Designing a nanobody against an archaeal thioredoxin-like protein

A tryptophan sits in a loop just ahead of the paired cysteines of our target, a thiol-disulfide isomerase or thioredoxin from Natronoarchaeaceae. Its broad ring offers a binder a surface to lean against.

Target sequence: MTVTLKDFYADWCGPCKTQDPILEEIEEEWEDRFDLEKVNVDEQQDIANEYQVRSLPTLIVENEDGIVERFVGVTQREDIEDALESAGA

Starting nanobody: EVQLVESGGGLVQAGGSLGLSCSASGLIFPPIIMGWYRQAPGKQREFVARIKIDGGTEYADTVKGRFTISRDNAKNTVYLQMNSLKPEDTAVYYCSSIDWDMAMYWGQGTLVTVSS

Predicted structure:
């Protein structure tokens, strides 16, 4: 399973800055087990609309079968890791 | 519930000026950020200007010195004064607001056409 974590953010989003170090720790520990895709909603509006992102930060865990989990707001490491495992990472 | 309504769009000759306004309704508190984005035919929507509730502003490089954003918190209204307009400013201009929960709201857009 190819597992992707999409991180929807913007430079004006204070809570997004709280989310960043959590994602960095997961990425470092999990290495190549999933792909992290950062989506700046000011630059990639079409992608944000496609995923119906209405609030920031939003995290979406997906695999070949589609969206596995969606989180709105700052999300703790344990919840993100559980979703990555559920997606097959 | 939350509704943003833009007005002031139209046809203007290059070098001219145009003022846009946008009123937000259905809000309990003034938005933390109000702003303007635009979308030219065949392009993605791009940032133009934003203004924070405390008055802080940010502009896209392509409009700095020509456009001025302001807001009236009592009316939940944001304004965009556009001067020295160029044909490349032609676009549908969208009003945006960001509430205290970082939720994003958009208006329906107002067309600005700048003729050469």
């Amino acid at each position: 399973m190819t597992v992707t974590l999409k991180d929807f953010y913007a430079d004006w989003c204070g809570p997004c800055k709280t989310q960043d170090p959590i994602l960095e720790e997961i990425e470092e520990e999990w290495e190549d087990r999933f792909d992290l895709e950062k989506v700046n909603v000011d630059e990639q509006q079409d992608i944000a609309n496609e995923y119906q992102v209405r609030s920031l930060p939003t995290l979406i865990v997906e695999n070949e079968d589609g969206i596995v989990e969606r989180f709105v707001g700052v999300t703790q490491r344990e919840d993100i890791e559980d979703a990555l495992e559920s997606a097959g990472a | 519930e939350v509704q943003l309504v833009e007005s002031g769009g139209g046809l203007v000759q290059a070098g001219g000026s145009l003022g846009l306004s946008c009123s937000a309704s259905g809000l309990i508190f003034p938005p933390i950020i109000m702003g303007w984005y635009r979308q030219a035919p065949g392009k993605q929507r791009e940032f133009v200007a934003r203004i924070k509730i405390d008055g802080g502003t940010e502009y896209a490089d392509t409009v700095k010195g020509r456009f001025t954003i302001s807001r009236d918190n009592a009316k939940n209204t944001v304004y965009l004064q556009m001067n020295s307009l160029k044909p490349e400013d032609t676009a549908v201009y969208y009003c945006s607001s960001i509430d205290w929960d970082m939720a994003m709201y958009w208006g329906q857009g107002t067309l600005v056409t700048v003729s050469s």

All structures and binding outcomes here are computed, and none has been measured. Residues are numbered sequentially along each chain, without an antibody numbering scheme.

The tryptophan is target Trp12, and the nanobody surrounds it with Ile33 from CDR1, Arg50 from CDR2, and Ile98, Met102 and Met104 from CDR3. The two methionines also form backbone hydrogen bonds with target Leu56 and Arg54, respectively. Nanobody Arg50 and Tyr37 engage target Asp42, while other framework residues meet target Gln45 and Asp46.

Each candidate carries mutations in the nanobody and is compared with the template, the best design so far.

Problem: Take lysine in place of both Arg50, which lies against target Trp12 and forms a salt bridge with Asp42, and Ala103, which grazes target Arg54 and Ser55. Does this do anything to binding at all?

Solution: Yes, it greatly weakens predicted binding, and no reliable complex emerges. Lysine keeps the charge but lacks arginine's flat guanidinium group, which may be needed to serve both ring and acid. Lys103 could also repel target Arg54.

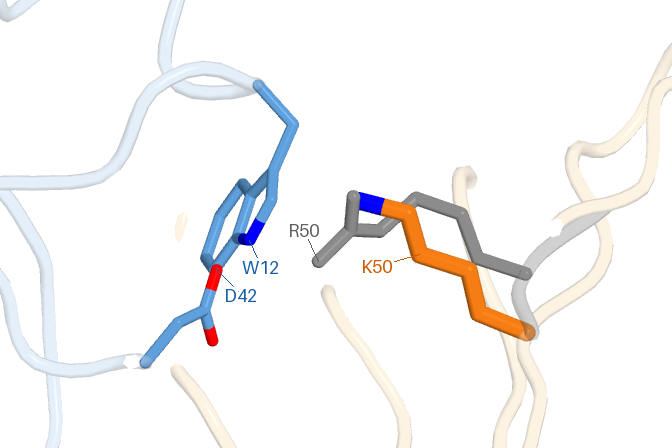
Lysine in place of Arg50 near target Trp12 and Asp42, with the old side chain gray, the new one orange and target residues blue. Only one of the repeated predictions is pictured each time, with dashes for its possible hydrogen bonds; the discussion ignores those that don't recur across predictions.

Problem: Try leucine in place of Met102, which touches target Trp12 and Pro15, and tryptophan in place of Met104, which touches target Trp12, Val53, Arg54 and Leu56. Does this represent an improvement?

Solution: No, a large predicted regression, with no trustworthy placement. Branched leucine or bulky tryptophan may not fit where a flexible methionine does.

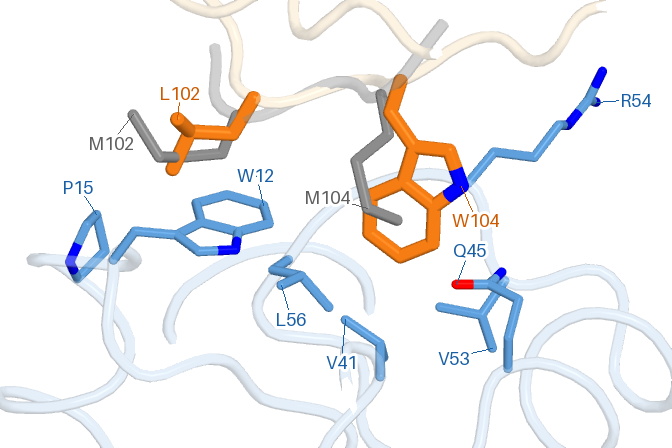
Leucine in place of Met102 and tryptophan in place of Met104, near target Trp12, Pro15 and Leu56.

Problem: Put isoleucine in place of Asp101, which brushes target Ser55, and valine in place of Met104, which lies between target Trp12 and Leu56. What is the consequence?

Solution: Decline, and a steep one in the prediction. The binding mode becomes uncertain. Valine is probably too short to fill methionine's space, though losing the aspartate may also matter.

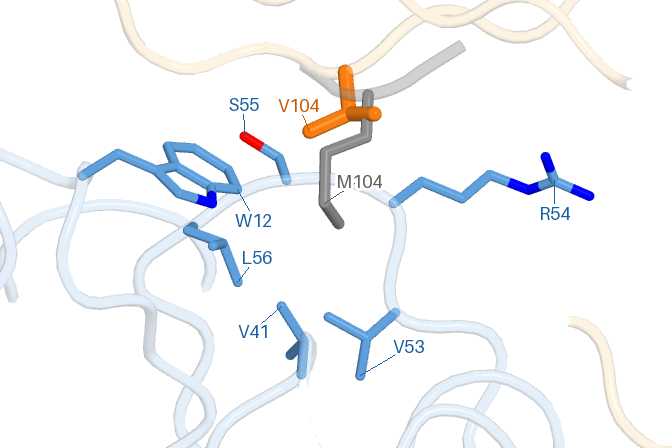
Valine in place of Met104, near target Trp12, Arg54 and Leu56.

Problem: Consider valine in place of Ile98, which rests on target Trp12, and aspartate in place of Trp100, which has no lasting target contact. Is this an upgrade?

Solution: Yes, a predicted upgrade, and both mutations enter the template. Val98 still meets Trp12, and Asp100 makes no steady contact. Nanobody Met102 gains side-chain packing with target Leu56, while Met104 loses target Val53. CDR3 may settle better with smaller residues, but neither mutation can be credited alone.

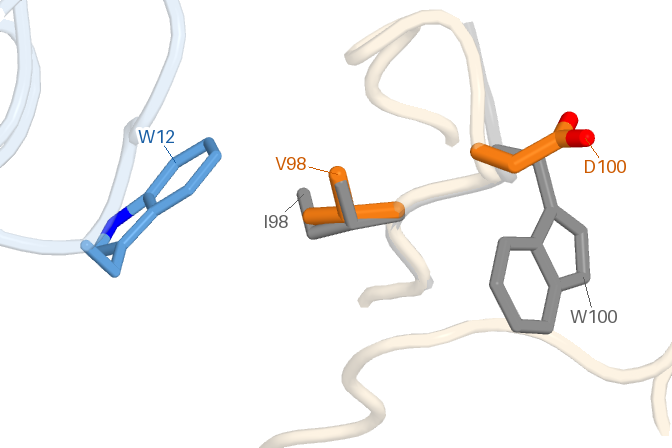
Valine in place of Ile98 and aspartate in place of Trp100, with target Trp12.

Problem: Use serine in place of Gly56, a CDR2 residue clear of the target, and phenylalanine in place of Met104, now touching target Trp12, Arg54 and Leu56. Does binding rise?

Solution: No, predicted binding stays about flat, and the template stands. Phe104 keeps those contacts and adds target Val41, Val53 and Ser55, while Ser56 stays clear. Nanobody Arg50 loses its packing against Trp12, which may offset the gain.

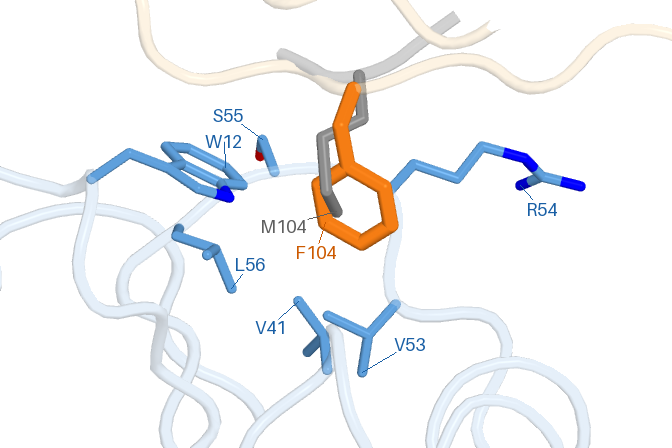
Phenylalanine in place of Met104, among target Trp12, Val41, Val53 and Leu56.

Problem: Take isoleucine in place of Val98 and arginine in place of Met104, both of which touch target Trp12. What consequence does this have for binding?

Solution: Binding is predicted to become much weaker, with no dependable pose. Since the starting design accommodates Ile98, suspicion falls on Arg104, which would bring a charge into a greasy spot beside target Arg54.

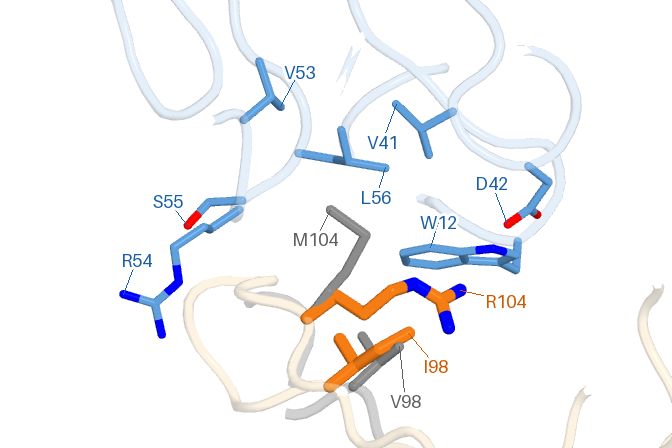
Arginine in place of Met104 and isoleucine in place of Val98, near target Trp12 and Arg54.

Problem: Try leucine in place of Ala103, which skims target Arg54 and Ser55, and tryptophan in place of Tyr105, a CDR3 residue without steady contact. Does this affect binding at all?

Solution: Yes, it weakens predicted binding. Leu103 presses against target Arg54, Trp105 brushes it, and nanobody Asp101 and Met102 gain backbone hydrogen bonds to target Ser55. These added contacts do not explain the loss.

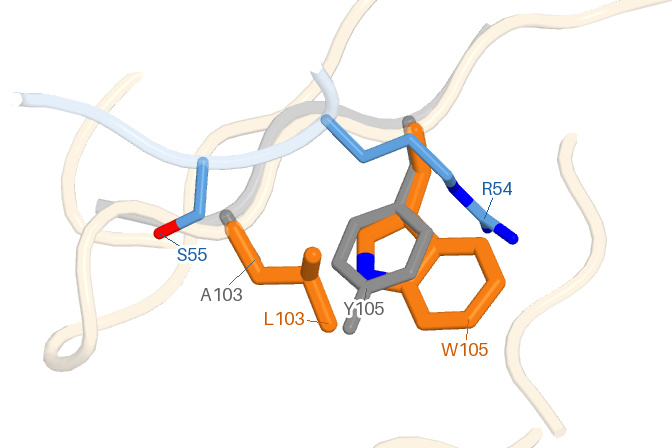
Leucine in place of Ala103 and tryptophan in place of Tyr105, with target Arg54 and Ser55.

Problem: Put glycine in place of Asp99, which has no regular target partner, and threonine in place of Ala103, at the edge of target Arg54 and Ser55. Is this an improvement?

Solution: No; predicted binding is neither better nor worse, so the template stays. Gly99 makes no steady contact and Thr103 grazes the same residues, suggesting that the target sees little difference.

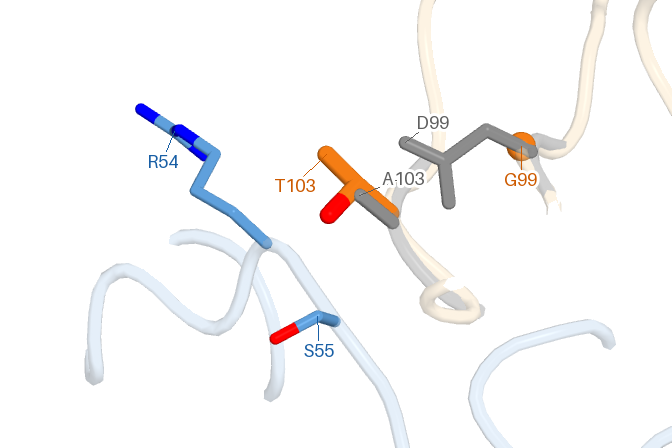
Threonine in place of Ala103 and glycine in place of Asp99, with target Arg54 and Ser55.

Problem: Consider methionine in place of Ile33 and isoleucine in place of Val98, both neighbors of target Trp12. Which verdict describes the consequence?

Solution: Decline, predicted to be large. Both new residues still touch Trp12, and nanobody Met104 regains target Val53, so the contacts offer no explanation. The precise fit around the ring may have suffered.

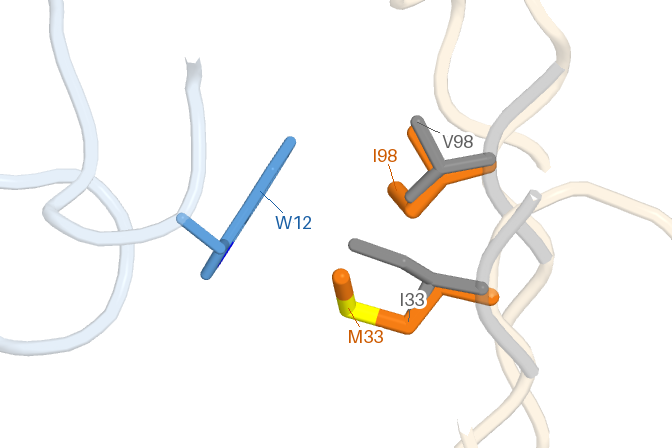
Methionine in place of Ile33 and isoleucine in place of Val98, beside target Trp12.

Problem: Use leucine in place of Ile33, which leans on target Trp12, and proline in place of Ala103, in light contact with target Arg54 and Ser55. Is this an upgrade?

Solution: No, a severe predicted downgrade, without a convincing complex. Leucine moves the side-chain branch beside Trp12, and proline may distort the backbone between the hydrogen-bonded methionines. Either could be responsible.

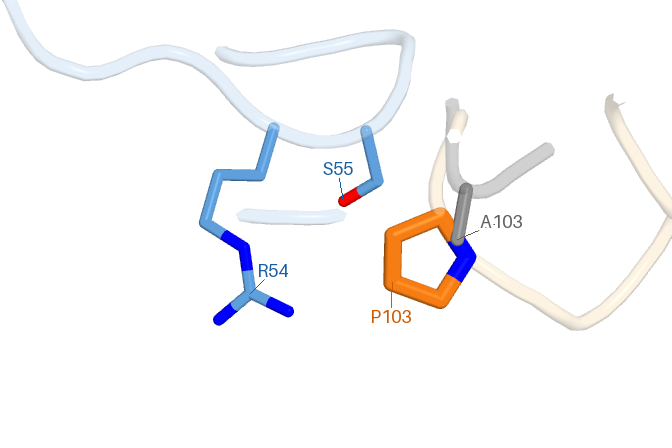
Proline in place of Ala103, laid onto the earlier design's pose beside target Arg54 and Ser55.

Problem: Take phenylalanine in place of Ile32, a CDR1 residue with no steady contact, and valine in place of Ala103, which skims target Arg54 and Ser55. Does binding rise?

Solution: Yes, predicted binding rises, and both mutations join the template. Phe32 just reaches target Trp12, and Val103 settles against Ser55. Valine is compact, nonpolar and suited to an extended backbone, which may help here, although Phe32 could equally contribute.

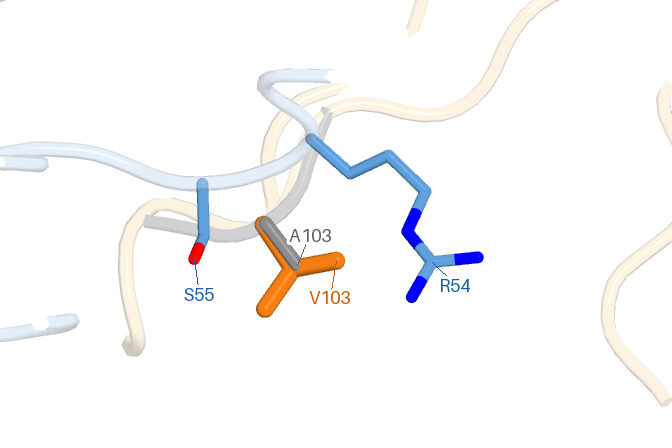
Valine in place of Ala103, beside target Arg54 and Ser55.

Problem: Try valine in place of Ile33, which sits against target Trp12, and glutamate in place of Asp101, now grazing target Leu56. What happens to binding?

Solution: It is predicted to become far weaker. Glu101 keeps the faint contact, but Val33 no longer holds Trp12. The missing methyl group is the likelier cause.

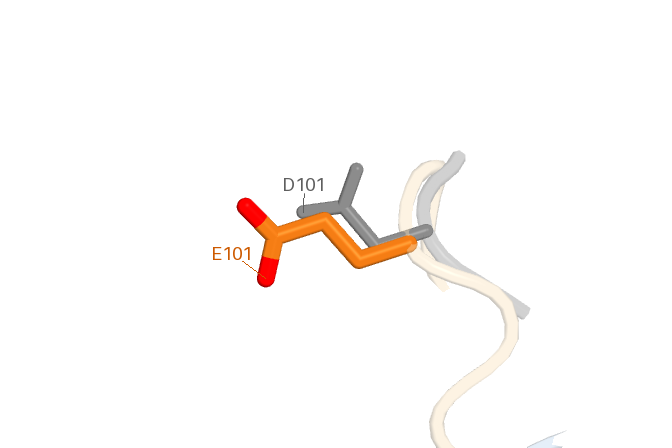
Glutamate in place of Asp101, with no target residue close enough to be drawn.

Problem: Put alanine in place of Arg50, the partner of target Trp12 and Asp42, and isoleucine in place of Asp101, which brushes target Leu56. Does this do anything to binding?

Solution: Yes, it sharply weakens predicted binding, leaving the placement unresolved. Alanine can neither form the salt bridge nor cover the ring. Ile101 appears in an earlier steep loss too, so it may share the blame.

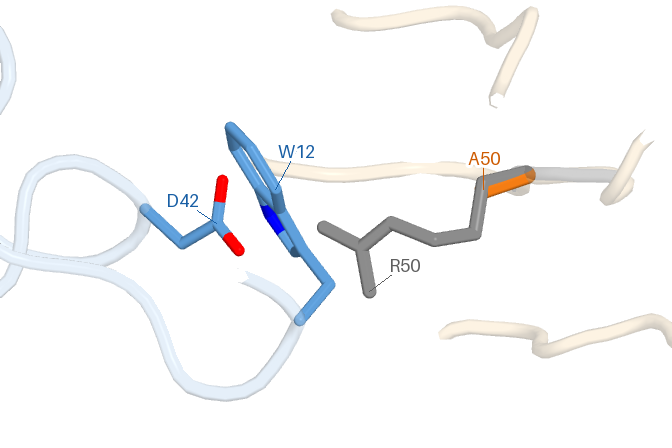
Alanine in place of Arg50, laid onto the earlier design's pose near target Trp12 and Asp42.

Problem: Consider threonine in place of Val98, next to target Trp12, and isoleucine in place of Met102, which now touches target Trp12, Cys13, Pro15 and Leu56. Does this represent an improvement?

Solution: No, a major predicted regression. The nanobody adopts a different pose, with Thr98 lacking steady contact and Ile102 forming a backbone hydrogen bond with target Val74 instead of Leu56. A polar group beside the ring, or branching at position 102, may disfavor the original arrangement.

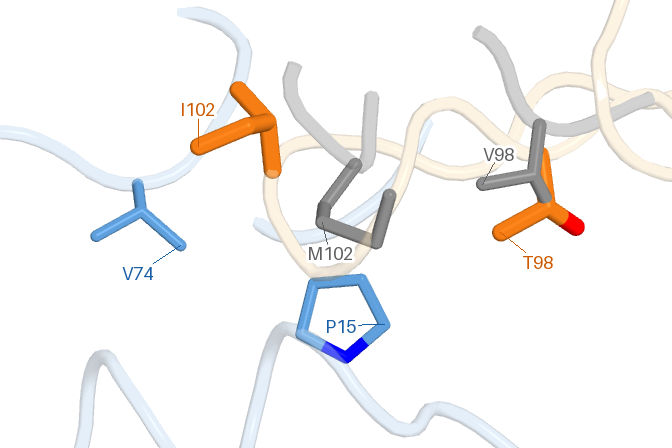
Isoleucine in place of Met102 and threonine in place of Val98, with target Pro15 and Val74 and the old binder laid onto the new pose.

Problem: Use leucine in place of Ile33 and proline in place of Val98, both packed against target Trp12. What is the consequence?

Solution: Decline, again large in the prediction, with no credible pose. Both mutations reshape the surface that holds the ring, and proline may also disturb the strand entering CDR3.

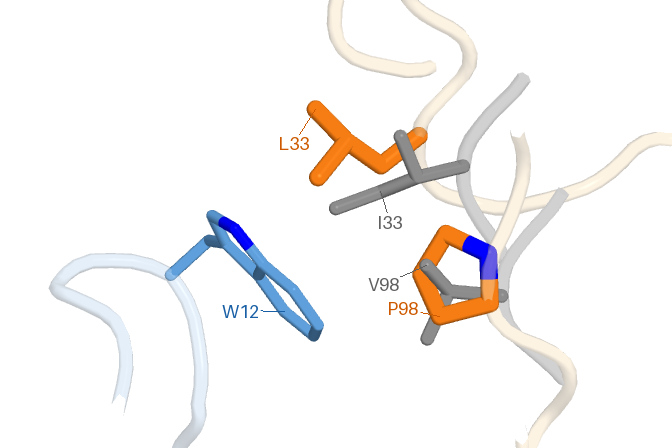
Leucine in place of Ile33 and proline in place of Val98, near target Trp12.

Problem: Take threonine in place of Ile33, beside target Trp12, and leucine in place of Met102, nestled among target Trp12, Cys13, Pro15 and Leu56. Is this an upgrade?

Solution: No, a heavy predicted downgrade, and the docking is uncertain. Threonine is shorter and more polar than isoleucine, while leucine may lack the slender reach of methionine.

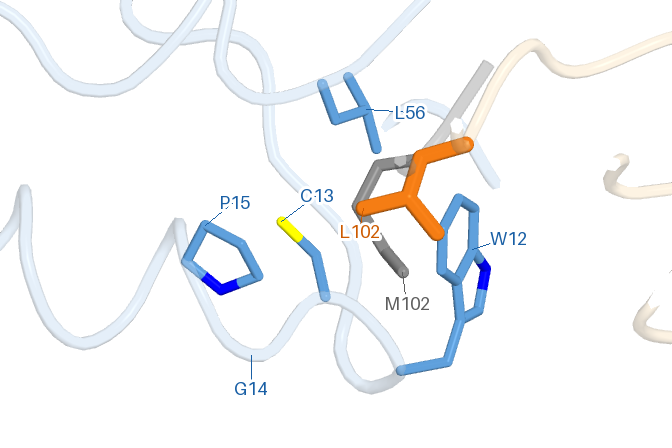
Leucine in place of Met102, near target Trp12, Cys13, Pro15 and Leu56.

Problem: Try valine in place of Phe32, which grazes target Trp12, and tyrosine in place of Arg50, which spans target Trp12 and Asp42. Does binding rise?

Solution: No, predicted binding falls a long way, and no firm pose remains. Tyrosine offers a flat face but no positive charge for Asp42, which probably matters more than losing Phe32's light touch.

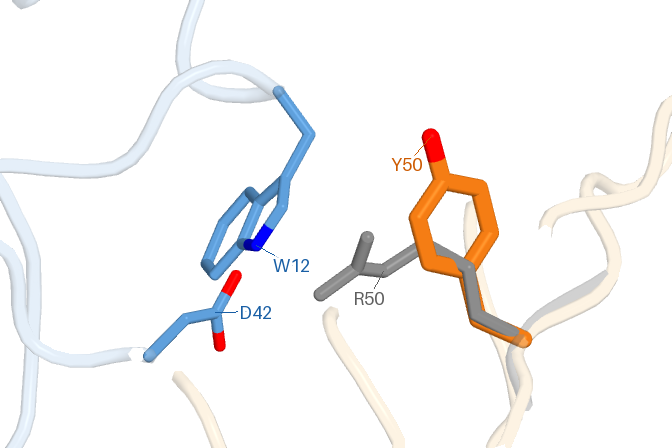
Tyrosine in place of Arg50, laid onto the earlier design's pose near target Trp12 and Asp42.

Problem: Put phenylalanine in place of Lys52 and threonine in place of Gly56, both CDR2 residues without steady target contact. What consequence does this have?

Solution: Binding is predicted to become stronger, and both mutations enter the template. Phe52 lies against target Trp12, Thr56 stays clear, and nanobody Gln44 gains a hydrogen bond to the backbone of target Asp46. Extra aromatic cover for the tryptophan is a plausible reason, though Phe52 is not tested alone.

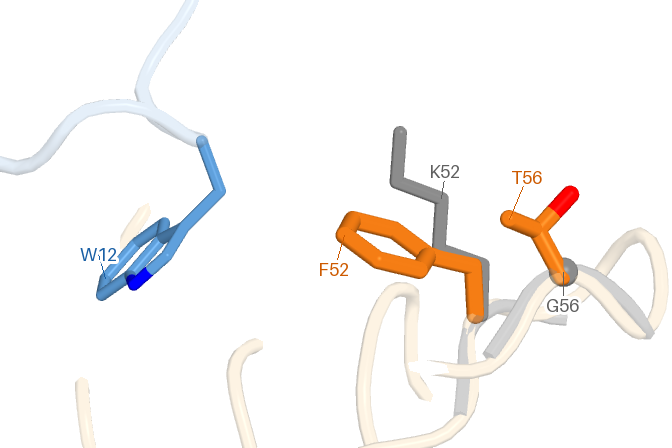
Phenylalanine in place of Lys52 and threonine in place of Gly56, with target Trp12.

Problem: Consider phenylalanine in place of Ile33, on target Trp12, and histidine in place of Arg50, which meets target Trp12 and Asp42. Does this do anything to binding?

Solution: Yes, it drastically weakens predicted binding, and the complex cannot be placed reliably. Phenylalanine may crowd Trp12, and histidine, shorter and mostly neutral, is unlikely to preserve the salt bridge.

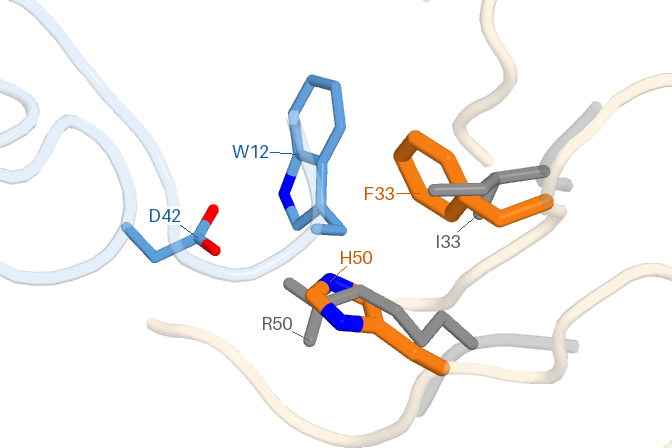
Histidine in place of Arg50 and phenylalanine in place of Ile33, near target Trp12 and Asp42.

The best design overall therefore carries Phe32, Phe52, Thr56, Val98, Asp100 and Val103. It is predicted to bind far better than the starting nanobody, with a confidently modelled interface.

Final nanobody: EVQLVESGGGLVQAGGSLGLSCSASGLIFPPFIMGWYRQAPGKQREFVARIFIDGTTEYADTVKGRFTISRDNAKNTVYLQMNSLKPEDTAVYYCSSVDDDMVMYWGQGTLVTVSS

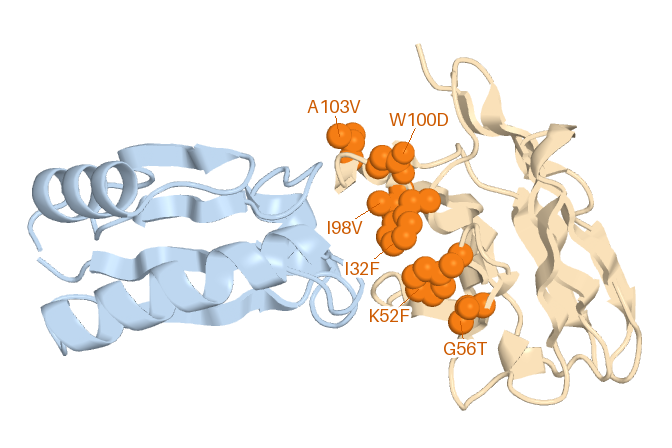
The final complex, with the target pale blue, the nanobody pale orange and the side chains that differ from the start as orange spheres.

What does this target want? The predictions favor a close, largely nonpolar enclosure of its Trp12, built from nanobody Ile33, Phe52, Val98, Met102 and Met104, with Arg50 both lining the ring and pairing with target Asp42. They also favor CDR3 backbone hydrogen bonds to target Arg54 and Leu56, a compact Val103 against target Ser55, and framework support from Tyr37, Gln44 and Arg45 around target Asp42, Gln45 and Asp46.

Mutations always come in pairs here, so individual preferences remain inferences. Still, every candidate that replaces Ile33, Arg50 or Met102 fares far worse in the predictions, even when the substitute is chemically similar. Position 104 appears to accept phenylalanine, but valine, arginine and tryptophan look unpromising there, as do proline at 98 or 103 and threonine at 98. The predictions favor preserving this core and adding nonpolar contact at its rim, remembering that more contact does not always mean a better fit.